The binder in this run covered a mostly helical face of a carrier domain-containing protein from Pseudomonadota. Leucine, alanine, isoleucine and phenylalanine side chains form a greasy patch there, bordered by a serine and a mixture of acidic residues and arginines. All structures were models, and computation, not experiment, decided whether each mutation strengthened binding, weakened it or left it alone.

Target sequence: MDRTQIREKAGHVLITFLAHRGHEVTLAELDNLRSVGLDSLSMAELIFEVCEAFSIDDRLIRDDQLRSITSLGTLVDAIEDALTLSATN

Starting binder sequence: DEEDEIERAFDKLLREAKENVIEIAKRRFERKKERHDDDDDDDDADEEDILEWLRERLKDLFRRVLKIDFLEAIKKKKEA

Folding the sequences together gives this model.
Amino acid sequence: MDRTQIREKAGHVLITFLAHRGHEVTLAELDNLRSVGLDSLSMAELIFEVCEAFSIDDRLIRDDQLRSITSLGTLVDAIEDALTLSATN
Amino acid sequence: DEEDEIERAFDKLLREAKENVIEIAKRRFERKKERHDDDDDDDDADEEDILEWLRERLKDLFRRVLKIDFLEAIKKKKEA
């Protein structure tokens, strides 16, 4: 998958996830996920859902990457890195 | 010692959140079930094992995220 495909799929997962939790935001508002008010459990649930959608082992995402996931762009960055690690191992 | 006390505080918060963890596990199990529509797939071993495995994976991820958020908040207070 290229970055554009990853972004589209991750964006859909993210929008659906936020809508289910009562956060009806546009893709433009995804520039700062922390300002949406997601707590730590919600962030973990989001990351877990994204990992399942892309068939990624959540352990491939490092702690420093988990902290850096604050936007759709940084979420896509983490997905790309994890897919690369999965492909090489 | 102090890291152990922080971990205990996180475990308490995780226990409060366990209903959400169970819900996520059930949804993942239901998704796996849809891939086996009408086959003679009689996989007995596994519903509870899958749910427990998913629960463990999500709990571990939650602990990592919560610990990061908690330590970041402490850092901000110290620097203020």

The 80-residue minibinder faced the target with two helices. The first ran past the target's Leu41, Glu45, Glu49 and Glu52, while the second lay across Ser40, Ala44 and Phe48 and reached Leu66 and Arg67. Every mutation below was made in the binder.

## Trial 1: Leu58Lys

Leu58, in the binder's second helix, rested against the target's Phe48. Replacing it with lysine was computed to be unfavorable. The variant could not be placed on the target with confidence, so its contacts are unknown. A charged amine beside a hydrophobic patch probably costs more to strip of water than it gains in packing. The starting binder remained the best design so far.

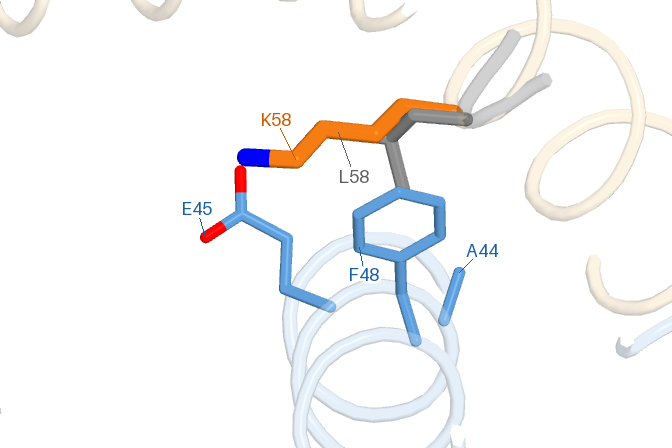
Leu58Lys near the target's Ala44, Glu45 and Phe48, with the old side chain in gray, the new one in orange and target residues in blue. The close-ups each come from a single predicted structure, whose polar contacts are dashed; some don't hold up in repeat predictions, and the text doesn't count them.

## Trial 2: Arg57Tyr

Next door, Arg57 lay against the target's Phe48 and formed a salt bridge with Asp58, though it also brushed the similarly charged Arg59. Tyrosine here was predicted to be highly damaging, and no reliable binding pose emerged. Arginine offers both a long stem for packing and a positive tip for pairing with an acid. Tyrosine can pack but cannot make the salt bridge, which may explain the loss. Arg57 stayed.

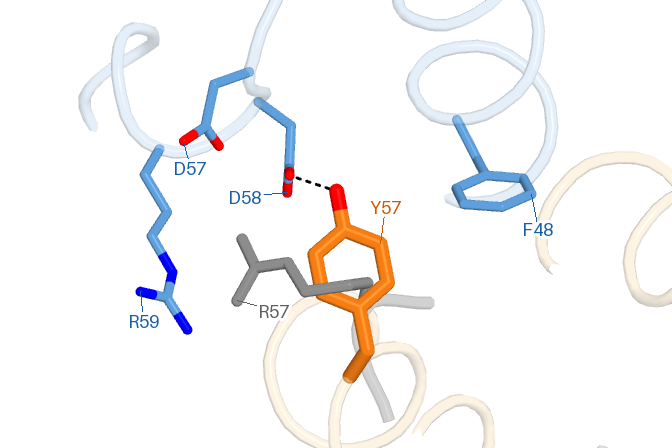
Arg57Tyr beside the target's Phe48, Asp57, Asp58 and Arg59.

## Trial 3: Arg28Leu

In the first helix, Arg28 touched the target's Phe48, hydrogen-bonded to its backbone, and made both packing contact and a salt bridge with Glu52. The mutation to leucine was expected to help greatly, and the variant became the best design so far.

Leu28 settled against the target's Phe48 and Glu49. The neighboring binder residue, Arg27, gained a salt bridge to Glu45, although it also came near the target's positive Arg21. A compact hydrophobic side chain may cover the phenyl ring more cheaply than a flexible, charged one, while letting the helix find other polar partners. Good-looking polar bonds do not guarantee that a residue is the best choice for its position.

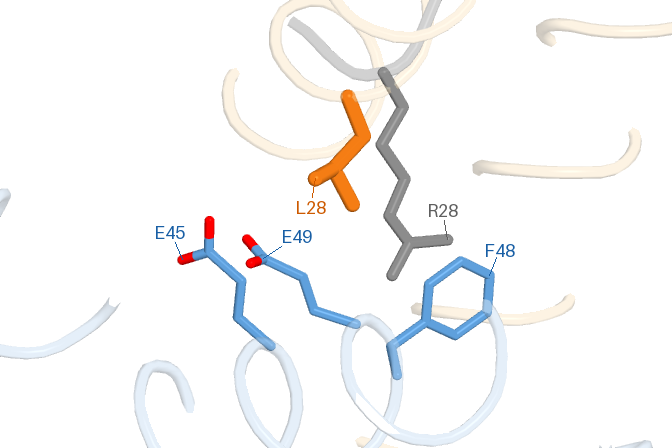
Arg28Leu with the target's Glu45, Phe48 and Glu49, the old binder superimposed on the new pose.

## Trial 4: Leu71Gln

Leu71, toward the far end of the second helix, had no lasting contact with the target. Glutamine in its place was computed to be strongly unfavorable and was discarded.

Gln71 did not engage the target either, but the first helix's contacts shifted. The binder's Ala17 met Leu41 as Ile24 lost it, Arg27 paired with Glu49, and Leu28 touched Glu52. These changes do not readily explain the drop. Leu71 may instead help hold the binder's own helices together, a job poorly suited to a polar amide.

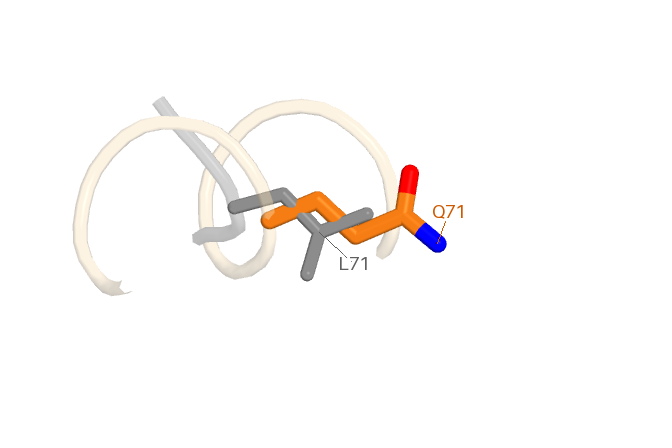
Leu71Gln, with no target residue close enough to draw.

## Trial 5: Arg57Trp

This trial returned to Arg57, still in contact with the target's Phe48 and Arg59 and paired with Asp58, and substituted tryptophan. The mutation was expected to hurt badly, leaving no trustworthy pose, and it was dropped. With both tyrosine and tryptophan faring poorly, the position seems to need arginine's charge, its flexibility or both, even with a positive target residue nearby.

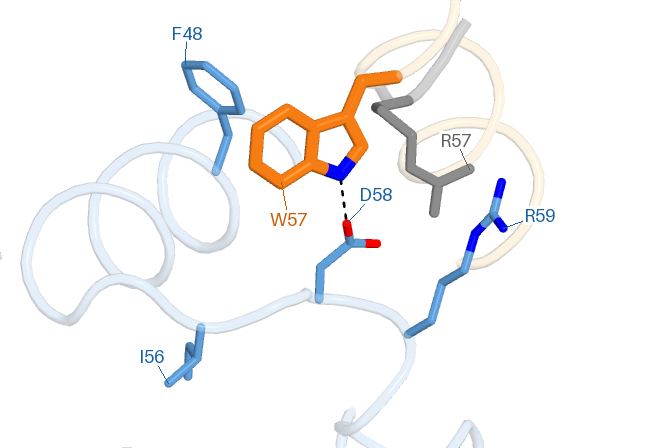
Arg57Trp near the target's Phe48, Ile56, Asp58 and Arg59.

## Trial 6: Leu66Val

The binder's Leu66, in the second helix, sat against the target's Ser40. Shortening it to valine was predicted to be severely damaging, so leucine was retained. Val66 only grazed the serine. The lost reach probably loosened the fit, and valine, which branches right next to the backbone, is also less comfortable in a helix than leucine.

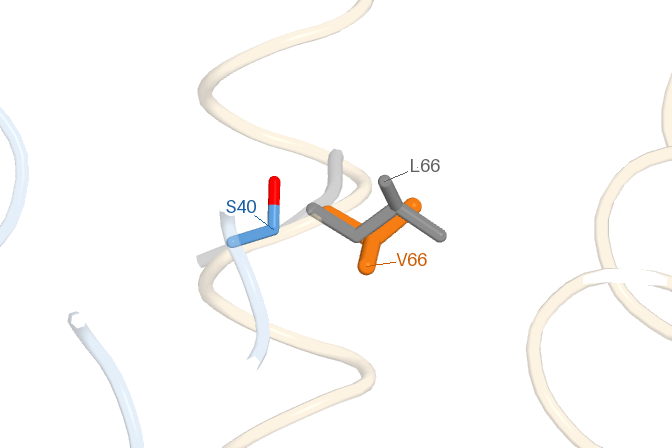
Leu66Val opposite the target's Ser40.

## Trial 7: Leu54Ile

Leu54 was another second-helix residue leaning on the target's Phe48. Its mutation to isoleucine was computed to be favorable, and this variant took over as the best design so far.

Ile54 kept the Phe48 contact while its surroundings rearranged. The binder's Trp53 now packed against Phe48 and Glu52, and Leu61 reached the target's Asp58 but left its Leu66. The binder's Asn20 also lost Leu41, and Phe62 lost Ala44. Since leucine and isoleucine are the same size, the gain probably came from shape, perhaps through a small shift that brought the tryptophan onto the target.

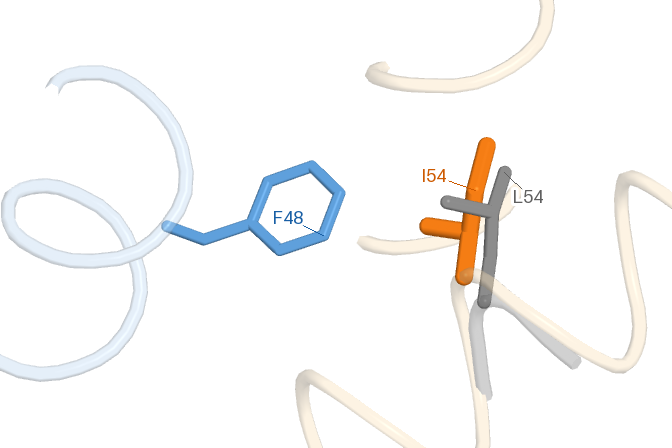
Leu54Ile against the target's Phe48.

## Trial 8: Glu72Arg

Glu72, late in the second helix, had touched the target's Arg67 in the starting model but by now had no consistent partner. Reversing its charge with arginine was predicted to be tolerated, with no clear gain, and the best design so far was unchanged. Arg72 lay near the target's Arg34 and Arg67. Like charges repel, but water and side-chain mobility may soften that cost at the edge of an interface.

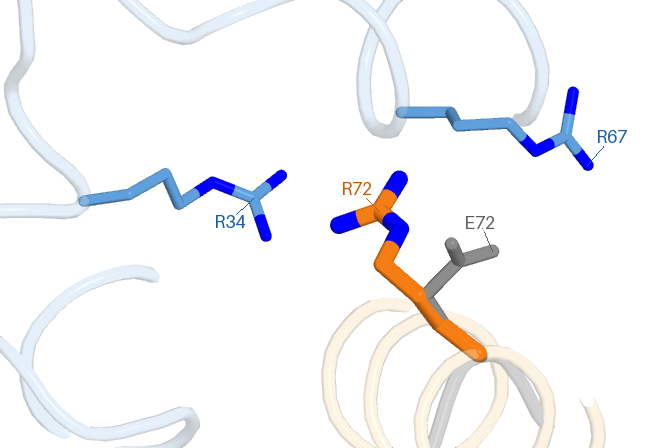
Glu72Arg near the target's Arg34 and Arg67.

## Trial 9: Asp1Ser, Asp40Val and Glu72Arg

Three acidic binder residues were changed together: Asp1 at the start of the chain to serine, Asp40 in the loop between the helices to valine, and Glu72 to arginine. None had been in regular contact with the target. The combination was predicted to be advantageous, and all three mutations were carried forward.

Ser1 and Val40 made no persistent target contacts, and Arg72 was again close to the target's Arg34, so the contacts do not account for the gain. Removing negative charge might suit a site with several acidic residues, or valine might alter the aspartate-rich loop. Glu72Arg had been neutral alone, and no single mutation can take the credit.

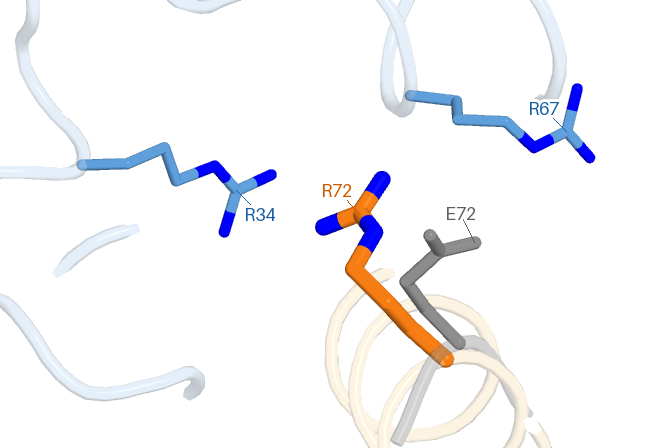
Glu72Arg, one of this trial's mutations, with the target's Arg34 and Arg67.

## Trial 10: Ile24Val, Leu61Arg and Arg72Val

In the first helix, Ile24, which touched the target's Leu41 and Glu45, became valine. In the second, Leu61, nestled among Ala44, Ile47, Phe48 and Asp58, became arginine, and Arg72, near the target's Arg34, became valine. Together they were computed to be very unfavorable, and none was kept.

The model could no longer settle on a dependable pose. Leu61Arg is a plausible culprit because it puts a large, charged group into the hydrophobic center of the site. The mutations were not tested separately, however, and either valine could have contributed.

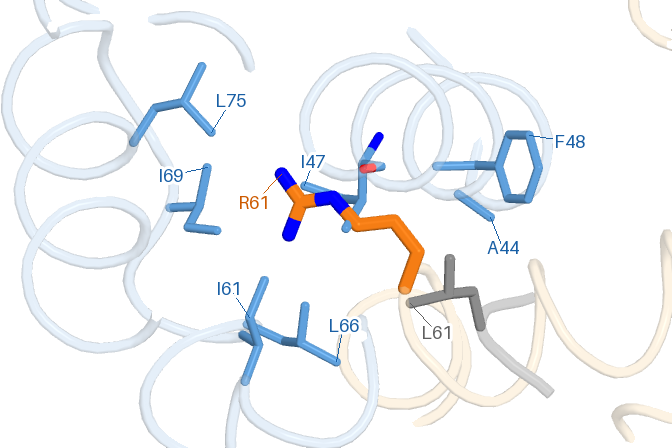
Leu61Arg among the target's Ala44, Ile47, Phe48, Ile61, Leu66, Ile69 and Leu75, with the variant overlaid on the earlier design's pose.

## Trial 11: Leu71Gln

Leu71Gln was tried again on the updated binder, where Leu71 still had no stable contact with the target. It was expected to hurt, though less than in trial 4, and leucine stayed. Gln71 again found no target partner. A loss in two backgrounds fits a structural role within the binder, although the interface contacts cannot confirm one.

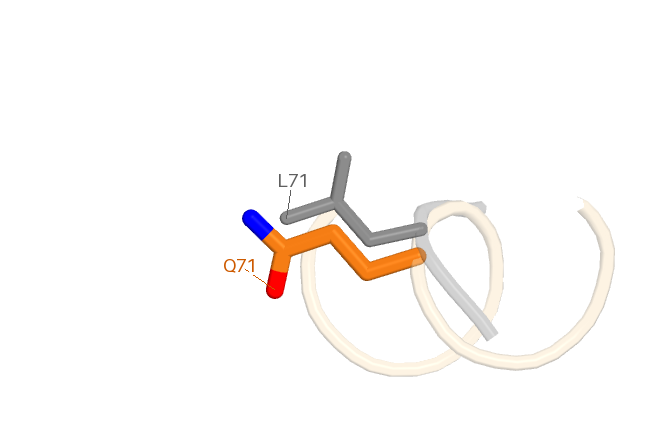
Leu71Gln in the updated binder, with no target residue near enough to show.

## Trial 12: Asp11Glu

Asp11, early in the first helix, lay outside the interface. Lengthening it to glutamate was computed to be neutral and was not adopted. Glu11 also stayed clear of the target, and keeping the same charge at a remote position presumably changed little.

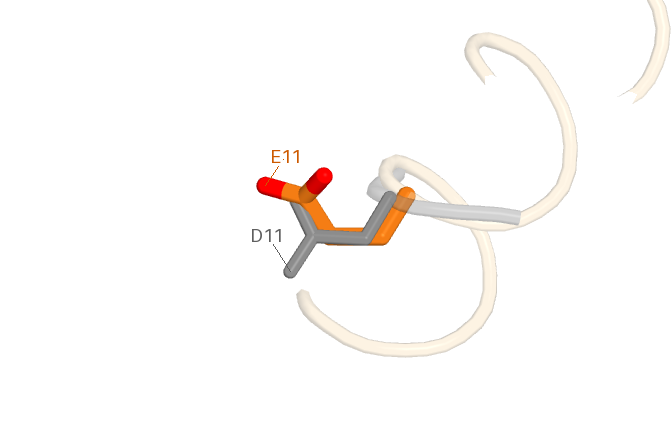
Asp11Glu, too far from the target for any of its residues to be drawn.

## Trial 13: Glu48Arg

The binder's Glu48, near the beginning of the second helix, had no steady partner on the target. A switch to arginine was predicted to be tolerated but brought no clear benefit, so glutamate remained. Arg48 formed no lasting target contact either. The result suggests that making the binder more positive is not enough in itself, which argues for caution in crediting trial 9 to overall charge.

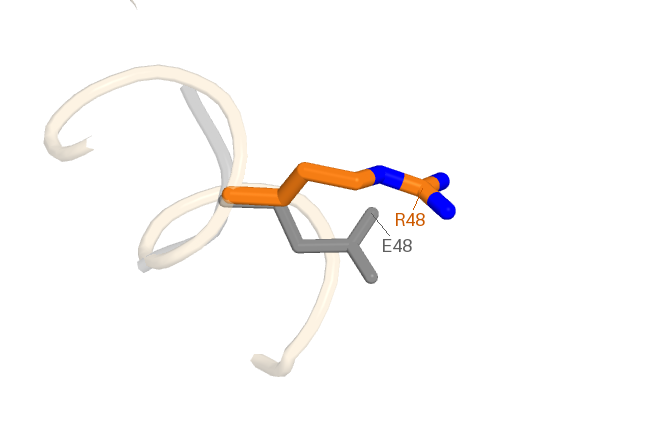
Glu48Arg in the binder, with no target residue within drawing range.

## Trial 14: Ala17Gly

Ala17, in the first helix, had touched the target's Leu41 at the outset but no longer did so consistently. Trimming it to glycine was predicted to be very damaging, and alanine was kept.

Gly17 had no firm target contact, yet the interface changed farther along the helix. The binder's Arg27 lost its salt bridge to Glu45 and moved away from Arg21, and Leu28 also lost Glu45. In the other helix, Leu58 gained contact with Phe48. Glycine makes a backbone more flexible and tends to destabilize helices, so it may have unsettled the support for these side chains.

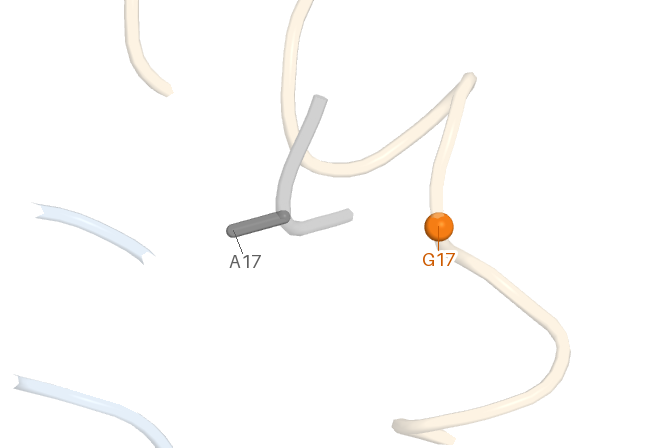
Ala17Gly, with the old binder superimposed on the new pose and no target residue close enough to draw.

## Trial 15: Arg15Glu

Arg15, also in the first helix, did not engage the target. Its reversal to glutamate was expected to make little difference, and the best design so far stood. Glu15 was likewise out of contact. Both residues sit well in helices, and this position probably accepts either charge because it faces water.

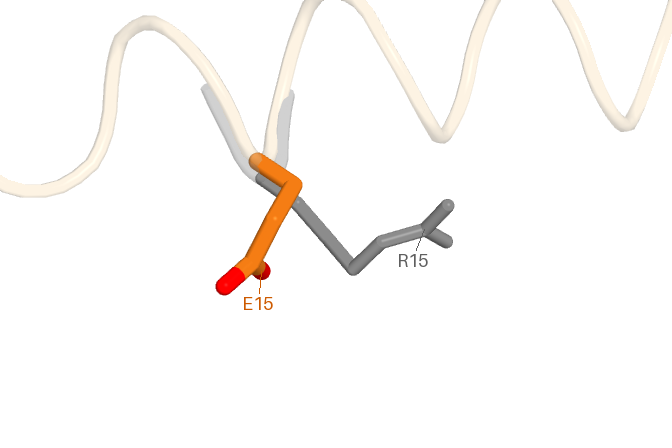
Arg15Glu, with no target residue nearby to display.

## Trial 16: Asp69Glu

Asp69, in the second helix, formed a salt bridge with the target's Arg34 and a hydrogen bond with Ser40. Extending it to glutamate was computed to be unfavorable, so aspartate was preserved.

Glu69 made only glancing contact with Ser40 and lost both polar bonds, while the binder's Leu28 slipped off Glu45. The extra methylene probably carried the carboxylate past the point where it could serve both partners. The same swap that was harmless at position 11 mattered where the geometry was constrained.

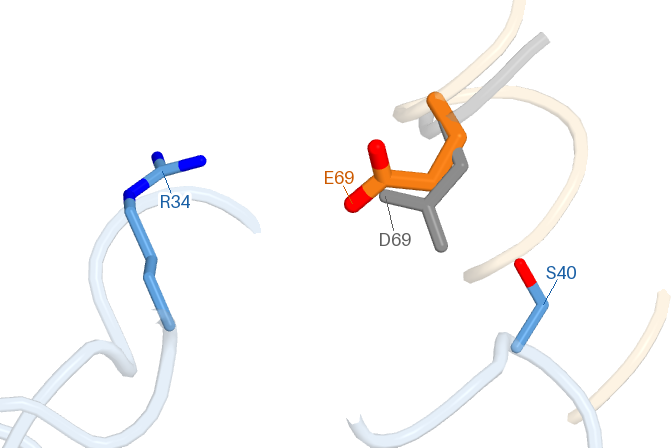
Asp69Glu beside the target's Arg34 and Ser40.

## The resulting design

The best design overall came from trial 9 and carried Asp1Ser, Arg28Leu, Asp40Val, Leu54Ile and Glu72Arg. It was predicted to bind far better than the starting binder, and its interface was modelled with confidence.

Final binder sequence: SEEDEIERAFDKLLREAKENVIEIAKRLFERKKERHDDDVDDDDADEEDILEWIRERLKDLFRRVLKIDFLRAIKKKKEA

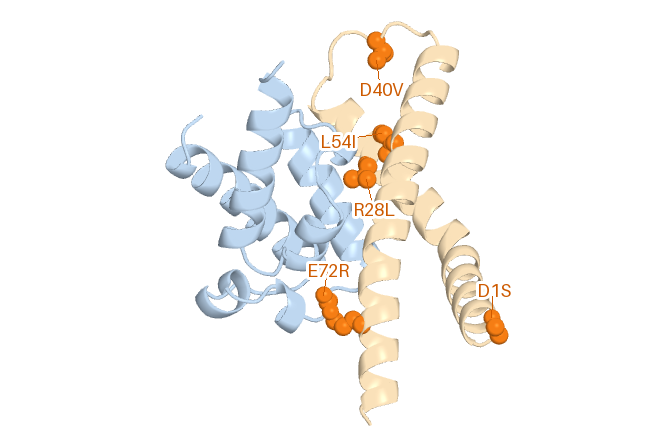
The whole final complex, with the target in pale blue, the binder in pale orange and the side chains that differ from the start as orange spheres.

## What this target wants from a binder

The predictions favor well-fitted hydrophobic side chains around the target's Phe48 and Ala44. In this binder, that meant leucine at 28 and isoleucine at 54, joined by Trp53, Leu58 and Leu61. Ile24 and Phe62 extended the cover to the target's Leu41, and position 66 was better served by leucine than valine against Ser40.

Around that center, the models favor polar residues with the right reach: Arg57 for the target's Asp58, and the short Asp69 for Arg34 and Ser40. The binder's Arg27, Arg31, Lys32 and Arg64 also paired with the target's Glu45, Glu49, Glu52 and Asp63, respectively, though they were never mutated.

The predictions argue against charges in the hydrophobic center, large aromatics at 57 and a longer acid at 69. They also disfavor glycine at 17 and glutamine at 71, positions that seem to support the binder's fold. The mutations tried at positions 11, 15 and 48, away from the target, made little predicted difference.